The target was a thioesterase from Novosphingobium.

Target sequence: MPKPDPSLLNPSRYTGRHVIMPRFGDLDYNMHVNNAAMAMFMEDARFCFNRSNGFYDDLGESKSMLVSIAIEFLEQTHVDTPVTVHSAYERLGRSSLTLLQLATQDNRAVAFARSVVVTATSAGVAMPLPAAFVEKAHTLMLRP

Starting minibinder: SRRKAFLERYRALKERIEELVEYLKSKNPNPARAIKMFLEHVEVVEKSNDKEALRYLREKGYSYDDLEKFLEILKYMIKKELG

Predicted starting complex, target first:
């Protein structure tokens, strides 16, 4: 994945916010938050963002699946300070959506992620994003 | 108990941890702050009974597994930095 455009590293462009306190179990042997822990922080924030926006309620019988995530690790992340994950939708397709997430700590950009989620039946047949969700999600897109 | 087992491991390393903190003070303040935070939790665990300590850790979002992992990181750092 290419380096993120610096304009994507501006937290004020994001429409969702989730604060996580790192634990000692999240550390590597250099006392930095390890890559796997950062990915879990992104997942927690993504779940909360989608849930708070009604995504899961609007799915009805459809299911959602994360089909890709690409994470750039920008700076070292420490245990003694909260990590904030900022989230926003980047693109709403017919049966998929792309999210952007920016993790910050002490106002430093420490990680960036782009994720793709698809909606489908339990048998894996693509289904449109719920219309009610799409209408709401326009206000939750990444700000200019 | 998990508390007694953890404290036994901690106490075996206590003097080396203190030496590590002195070594790191002005040299690398981020690890020193992490160790200080850990030591504050250990102090509460030492002064508490098993039930109180577990409640305290849960309120802070921690488990003994977290604290024991940090001890393993400290053992590694002690070898790396102090020999």
């Amino acid at each position: 994945m290419p380096k993120p455009d610096p304009s994507l590293l501006n937290p004020s462009r994001y429409t969702g916010r989730h604060v996580i306190m790192p634990r000692f179990g999240d550390l590597d042997y250099n006392m930095h938050v390890n890559n796997a822990a950062m990915a879990m922080f992104m997942e927690d924030a993504r779940f909360c963002f989608n849930r708070s926006n009604g995504f899961y309620d609007d799915l009805g019988e459809s299911k959602s699946m994360l089909v890709s995530i690409a994470i750039e690790f920008l700076e070292q992340t420490h245990v003694d300070t909260p990590v904030t994950v900022h989230s926003a939708y980047e693109r709403l397709g017919r049966s998929s959506l792309t999210l952007l997430q920016l993790a910050t700590q002490d106002n430093r950009a420490v990680a960036f992620a782009r994720s793709v989620v698809v909606t489908a039946t339990s048998a894996g047949v693509a289904m449109p994003l719920p219309a009610a969700f799409v209408e709401k999600a326009h206000t939750l897109m990444l700000r200019p | 108990s998990r508390r007694k087992a953890f404290l036994e491991r901690y106490r075996a390393l206590k003097e080396r941890i203190e030496e590590l903190v002195e070594y790191l003070k002005s040299k690398n303040p981020n690890p020193a702050r992490a160790i200080k935070m850990f030591l504050e939790h250990v102090e509460v665990v030492e002064k508490s009974n098993d039930k109180e300590a577990l409640r305290y850790l849960r309120e802070k979002g921690y488990s003994y597994d977290d604290l024991e992992k940090f001890l393993e990181i400290l053992k590694y750092m002690i070898k790396k930095e102090l020999g």

Nothing here was measured in a lab: every structure and every effect was predicted by computer.

## Variant 1: positions 30, 33 and 34

We began with three binder mutations: Asn30 to Tyr, Arg33 to Asn and Ala34 to Val. On the target, Asn30 had hydrogen-bonded to His78, Arg33 had formed a salt bridge with Asp80, and Ala34 had grazed Phe24, Met31 and Val79.

Adding these mutations was predicted to tighten binding, and this became the working design. Tyr30 lay against the target's Met31, His32 and His78 and hydrogen-bonded to the Met31 backbone, while Val34 met target Phe24 and Met31. The broader contact may have outweighed the lost salt bridge, though no mutation was tested alone.

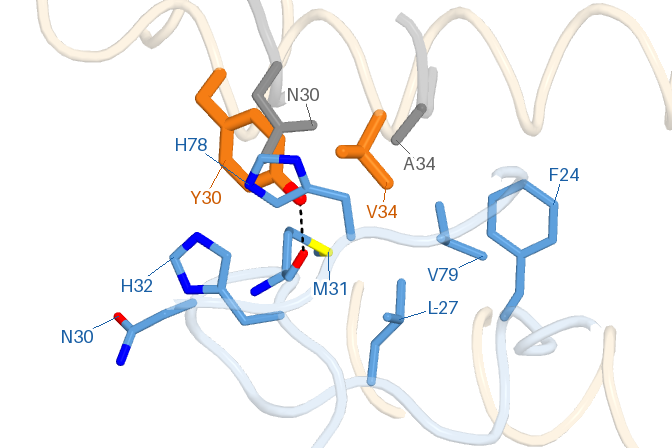
Binder Asn30 to Tyr and Ala34 to Val near target Phe24, Met31, His32 and His78, with old side chains gray, new ones orange and target residues blue. These views use one predicted model apiece and draw its polar contacts as dashes; the text goes by what most predictions agree on, which may be fewer bonds.

## Variant 2: positions 38 and 77

Next came Phe38 to Leu and Met77 to Leu, at binder positions resting on the target's Phe24 and Met31, respectively.

Here's what the pair did: it lowered predicted affinity, and was dropped. Each leucine kept its predecessor's partner, but binder Val34 lost target Phe24 and binder Asp66 lost target Arg23. With gains elsewhere, the contacts offered no clear explanation.

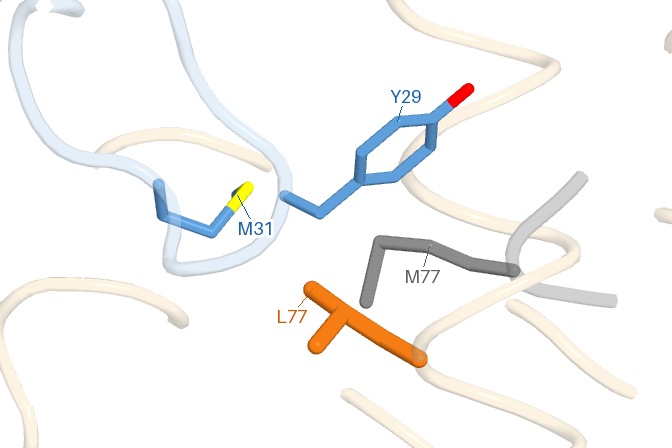
Binder Met77 to Leu beside target Tyr29 and Met31.

## Variant 3: positions 38 and 67

This variant changed the binder's Phe38 to Ile and Leu67 to Lys. Both had touched the target's Phe24, the leucine only faintly.

In silico, affinity fell far below that of the working design, which stayed in place. No reliable bound structure emerged. Removing a ring and adding a charge beside target Phe24 may have spoiled its greasy surroundings.

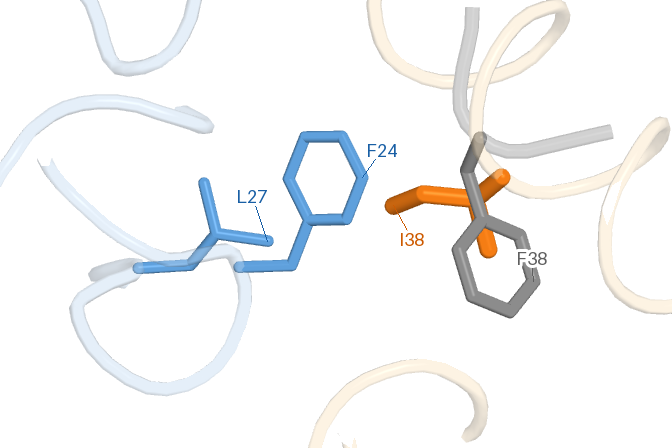
Binder Phe38 to Ile near target Phe24 and Leu27.

## Variant 4: positions 66 and 70

In the binder's fourth helix, Asp66 went to Ile and Phe70 to Tyr. The aspartate had leaned on target Arg23, and the phenylalanine on target Phe24, Leu27 and Met31.

These mutations were expected to make binding much weaker, and were discarded. The binder could not be placed with confidence. Perhaps a hydroxyl was unwelcome among those nonpolar side chains, or the acid beside target Arg23 was missed.

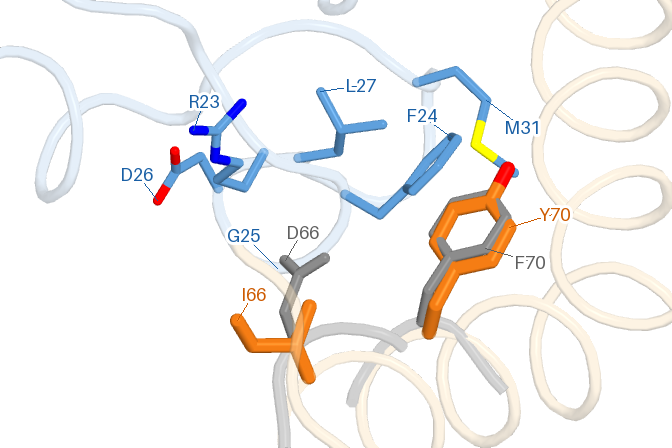
Binder Phe70 to Tyr and Asp66 to Ile, with target Arg23, Phe24, Leu27 and Met31.

## Variant 5: positions 38 and 66

Then came binder Phe38 to Gln and Asp66 to Tyr, replacing neighbors of the target's Phe24 and Arg23, respectively.

The effect was a steep drop in computed affinity, so neither was kept. The binding arrangement was uncertain, but polar glutamine was plausibly a poor partner for an aromatic ring, and tyrosine may have been too bulky.

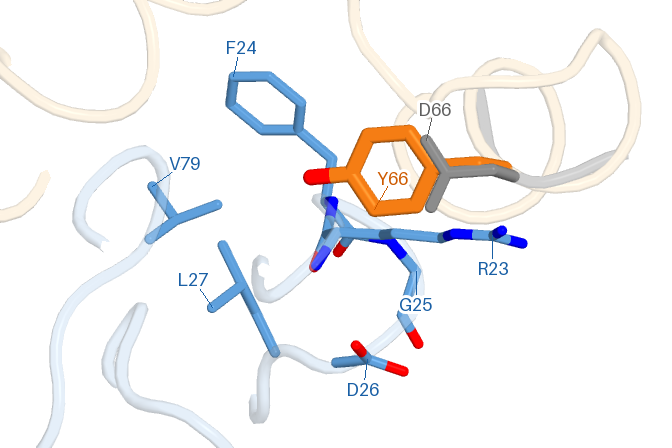
Binder Asp66 to Tyr, laid onto the earlier design's pose, near target Arg23, Phe24 and Gly25.

## Variant 6: positions 31, 37 and 70

Here the binder took Pro31 to Gln, Met37 to Gln and Phe70 to Arg. On the target, the proline had touched Met31, the methionine Phe24 and Asp80, and the phenylalanine Phe24, Leu27 and Met31.

Modelled affinity declined sharply relative to the working design, which was retained. There was no trustworthy complex to inspect. Burying polar groups costs them their water, and this largely hydrophobic patch probably offered little in return.

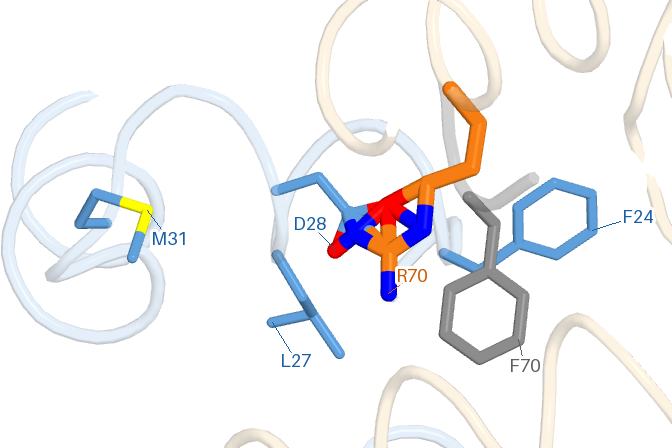
Binder Phe70 to Arg among target Phe24, Leu27, Asp28 and Met31.

## Variant 7: positions 69 and 70

This variant paired binder Lys69 to Arg with Phe70 to Trp. The lysine had hydrogen-bonded to the target's Gly25 backbone, while the phenylalanine covered target Phe24, Leu27 and Met31.

Adding the pair was predicted to weaken binding greatly, and it was left behind. No dependable binding mode appeared. Both mutations preserved chemical character while adding bulk, so crowding was a possible cause.

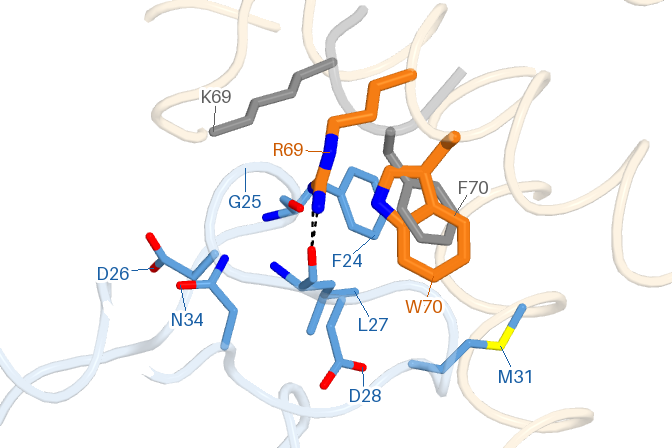
Binder Phe70 to Trp and Lys69 to Arg, with target Phe24, Gly25, Leu27 and Met31.

## Variant 8: positions 66, 76 and 77

The binder's Asp66 went to Pro, Tyr76 to Phe and Met77 to His. Their target partners had been Arg23, Tyr29 and Met31, in that order.

What did this do? It lowered predicted affinity, so the working design stood. His77 stayed on target Met31 and hydrogen-bonded to the target's Tyr29 backbone, and Phe76 kept its partner, but Pro66 only skimmed target Gly25. Proline lacks a backbone amide hydrogen and may have unsettled the fourth helix.

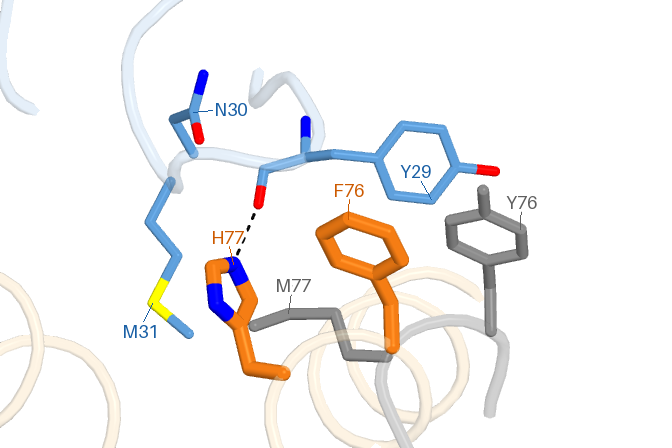
Binder Met77 to His and Tyr76 to Phe beside target Tyr29 and Met31.

## Variant 9: positions 37 and 66

Next were binder Met37 to Ala and Asp66 to Tyr. The methionine had reached target Phe24 and Asp80, and the aspartate target Arg23.

In silico, affinity ended up far below the working design's, and the variant was dropped. Its position on the target was unresolved. Alanine may have left a gap, though Tyr66 had also featured in an earlier large decline.

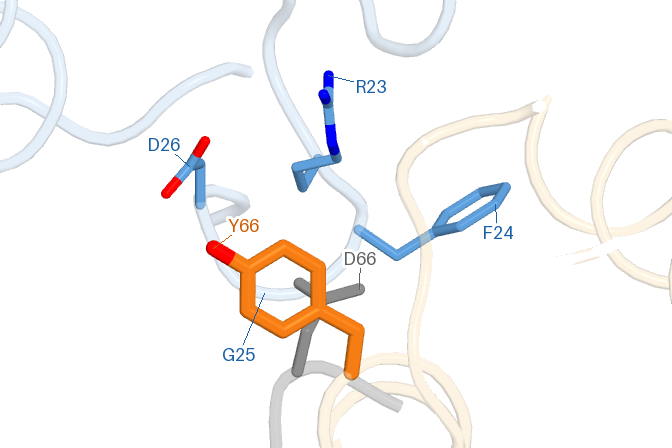
Binder Asp66 to Tyr near target Arg23, Phe24 and Gly25.

## Variant 10: positions 34 and 62

This variant returned the binder's Val34 to Ala and changed Tyr62, in a loop, to Gln. The valine had contacted target Phe24 and Met31, and the tyrosine target Arg23 and Phe24.

Together they were expected to make binding much tighter, and this became the working design. Gln62 kept the tyrosine's partners and added hydrogen bonds to the target backbone at Pro22 and Phe24. Ala34 made only glancing contact, while binder Tyr30 gained a hydrogen bond to the target's Val79 backbone. Glutamine's amide, both donor and acceptor, probably suited the exposed backbone, and alanine may have let the second helix settle closer.

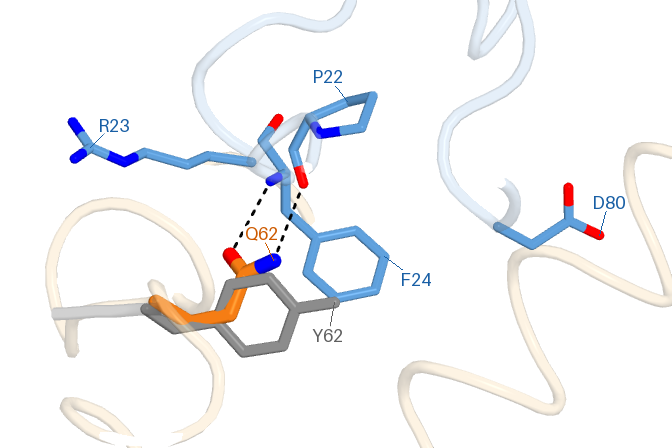
Binder Tyr62 to Gln beside target Pro22, Arg23 and Phe24.

## Variant 11: positions 34, 61 and 67

Then came binder Ala34 to Arg, Gly61 to Asn and Leu67 to Thr. On the target, the alanine had brushed Phe24, Met31 and Val79, the glycine's backbone had hydrogen-bonded to Arg23, and the leucine had rested on Phe24.

Here's what the trio did: it cut predicted affinity heavily, and was discarded. Arg34 formed a salt bridge with target Asp80, and Asn61 added hydrogen bonds to target Met21 and Arg23. But binder positions 37 and 67 both lost target Phe24, suggesting that new polar links could not pay for lost hydrophobic contact.

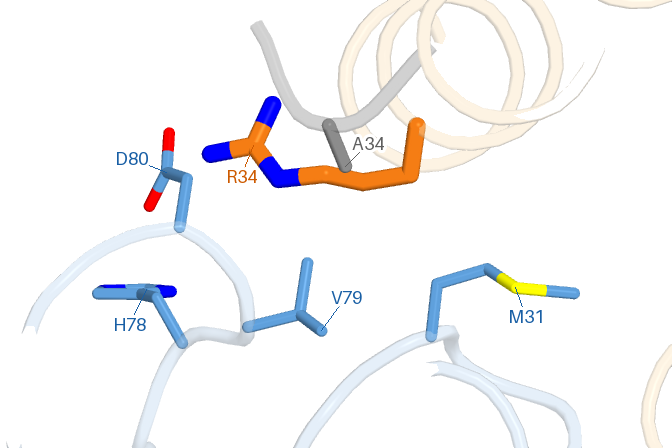
Binder Ala34 to Arg near target Met31, His78, Val79 and Asp80.

## Variant 12: positions 18, 23 and 54

The binder's Glu18 went to Lys, Tyr23 to Lys and Leu54 to Glu. None had consistently touched the target.

Computed affinity was about level with that of the working design, which was kept. The new side chains also stayed off the target, probably explaining why they mattered so little.

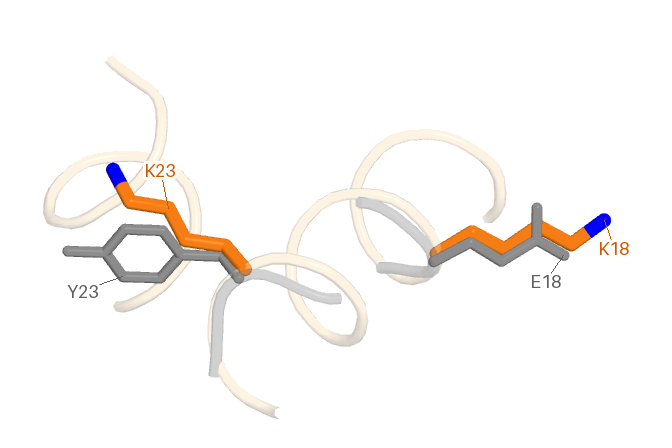
Binder Glu18 to Lys and Tyr23 to Lys, with no target residue close enough to draw.

## Variant 13: positions 21, 28 and 33

This variant combined binder Val21 to Lys, Asn28 to Glu and Asn33 to Arg. The first two positions had made no lasting contact, and Asn33 had just grazed target Asp80.

Adding these was predicted to tighten binding, and all three entered the working design. The restored Arg33 regained its salt bridge with target Asp80 and hydrogen-bonded to target His78. Lys21 and Glu28 remained out of contact, so arginine was the likeliest contributor, though it was not isolated.

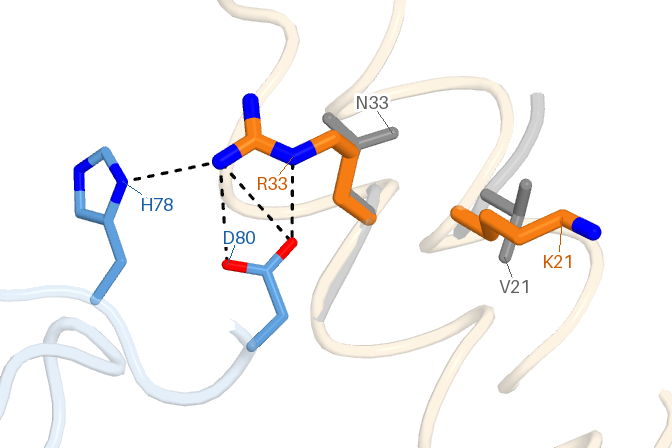
Binder Asn33 to Arg and Val21 to Lys, with target His78 and Asp80.

## Variant 14: positions 62 and 70

Next, the binder's Gln62 went to Arg and Phe70 to Leu. The glutamine had hydrogen-bonded to the target backbone at Pro22 and Phe24, and the phenylalanine had spanned target Phe24, Leu27 and Met31.

The result was much lower predicted affinity, and neither was carried forward. Arg62 kept the hydrogen bond to target Pro22 but lost the other, and Leu70 fell short of target Leu27. Either loss could have loosened the grip on this loop.

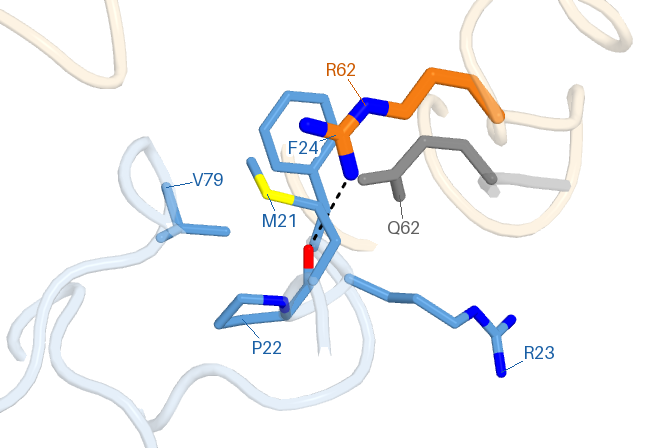
Binder Gln62 to Arg near target Pro22, Arg23 and Phe24.

## Variant 15: positions 72, 74 and 77

Here the binder took Glu72 to Ile, Leu74 to Met and Met77 to Ile. Glu72 had skimmed target Tyr29, while Leu74 had touched target Met31 lightly and Met77 more fully.

In silico, affinity was roughly on par with the working design, so nothing was adopted. Each replacement made much the same contact as before, suggesting a tolerant edge of the interface.

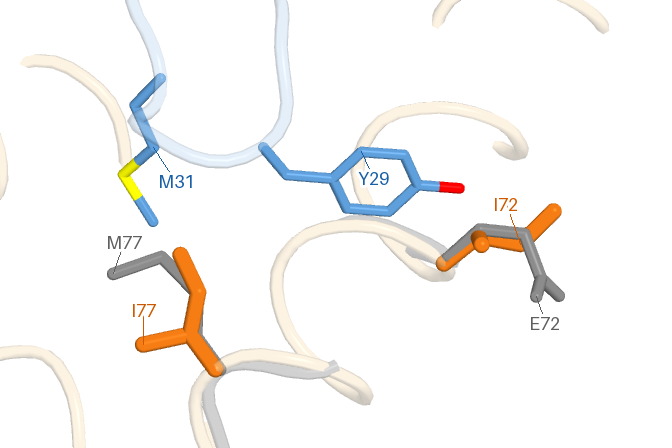
Binder Met77 to Ile and Glu72 to Ile beside target Tyr29 and Met31.

## Variant 16: positions 37, 69 and 70

This variant changed binder Met37 to Trp, Lys69 to Met and Phe70 to Lys. On the target, Met37 had touched Phe24, Val79 and Asp80; Lys69 had met Gly25, Tyr29 and the Leu27 backbone; and Phe70 had covered Phe24, Leu27 and Met31.

The combination was expected to make binding far weaker, and was rejected. No convincing complex emerged. A charge in the hydrophobic center was one suspect, alongside tryptophan's bulk and the removal of a hydrogen-bonding lysine.

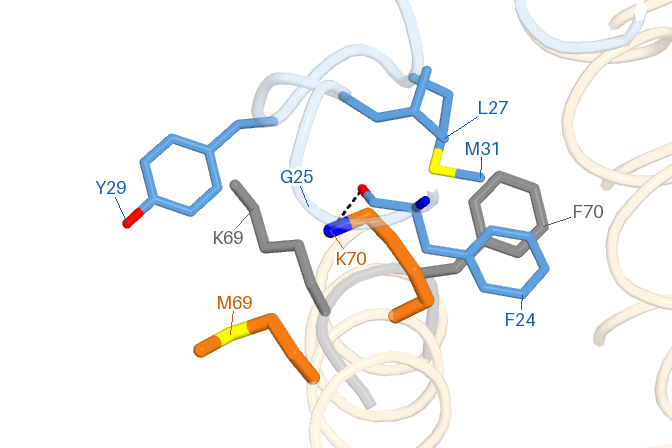
Binder Phe70 to Lys and Lys69 to Met, with target Phe24, Gly25, Leu27, Tyr29 and Met31.

## Variant 17: positions 8, 23 and 74

Then came binder Glu8 to Lys, Tyr23 to Lys and Leu74 to Ala. Only the leucine had reached the target, brushing its Met31.

These left predicted affinity about unchanged, and the working design stayed. Ala74 still grazed target Met31 and the lysines made no regular contact, so leucine's bulk had apparently contributed little.

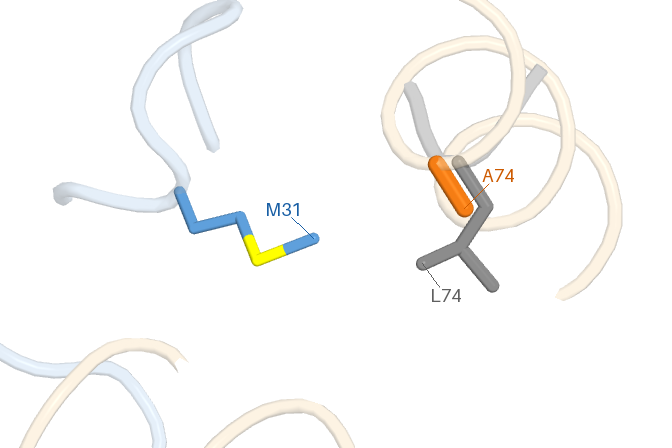
Binder Leu74 to Ala beside target Met31.

## Variant 18: positions 30, 69 and 74

The binder's Tyr30 went to Pro, Lys69 to Arg and Leu74 to Asn. The tyrosine had hydrogen-bonded to the target backbone at Met31 and Val79 and lain against its His32 and His78. The lysine had engaged target Gly25, Leu27 and Tyr29, and the leucine had skimmed target Met31.

Modelled affinity dropped far below the working design's, and the variant was set aside. Its placement was too uncertain to read contacts from. Proline could supply neither tyrosine's reach nor its hydroxyl, a plausible cause, although Arg69 had also appeared in an earlier large decline.

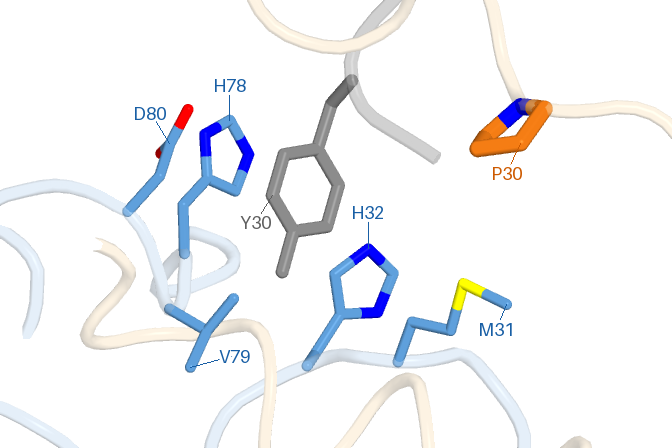
Binder Tyr30 to Pro, laid onto the earlier design's pose, near target Met31, His32, His78 and Val79.

## What the predictions favored

The best design was variant 13, predicted to bind far better than the start. Its net mutations were Val21 to Lys, Asn28 to Glu, Asn30 to Tyr and Tyr62 to Gln.

Final sequence: SRRKAFLERYRALKERIEELKEYLKSKEPYPARAIKMFLEHVEVVEKSNDKEALRYLREKGQSYDDLEKFLEILKYMIKKELG

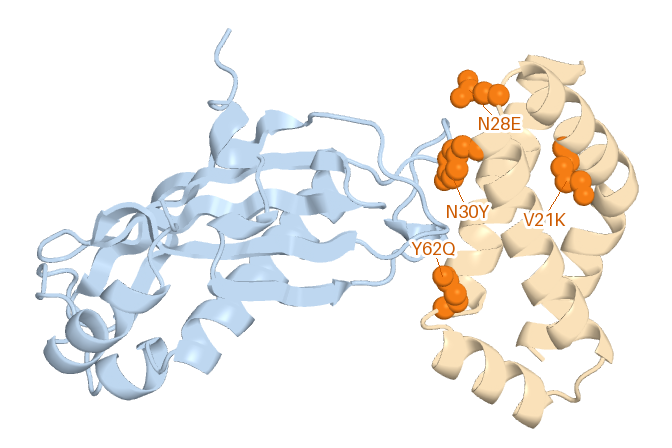
The whole final complex, with the target pale blue, the binder pale orange and side chains that differ from the start as orange spheres.

So what did this target want? Because mutations always came in groups, the lessons for single positions are inferences. The predictions favored a hydrophobic center, with binder Met37, Phe38 and Leu67, joined by His41, surrounding target Phe24, and binder Phe70 spanning target Phe24, Leu27 and Met31. The binder's Ile35, Ile73, Tyr76 and Met77 extended that cover across target Tyr29 and Met31.

Around the center, they favored side chains that could hydrogen-bond to the target's backbone: tyrosine at binder position 30, glutamine at 62, aspartate at 66 and lysine at 69. They also favored arginine at 33, facing target His78 and Asp80, and a small alanine at 34. Binder positions 72 and 74 appeared forgiving.

The changes to avoid were polar or charged residues in the hydrophobic center, proline at the helical contacts 30 and 66, and trading contact with target Phe24 for extra polar bonds. Every variant that replaced the binder's Met37, Phe38, Asp66, Lys69 or Phe70 was predicted to bind more weakly, even when the replacement looked conservative.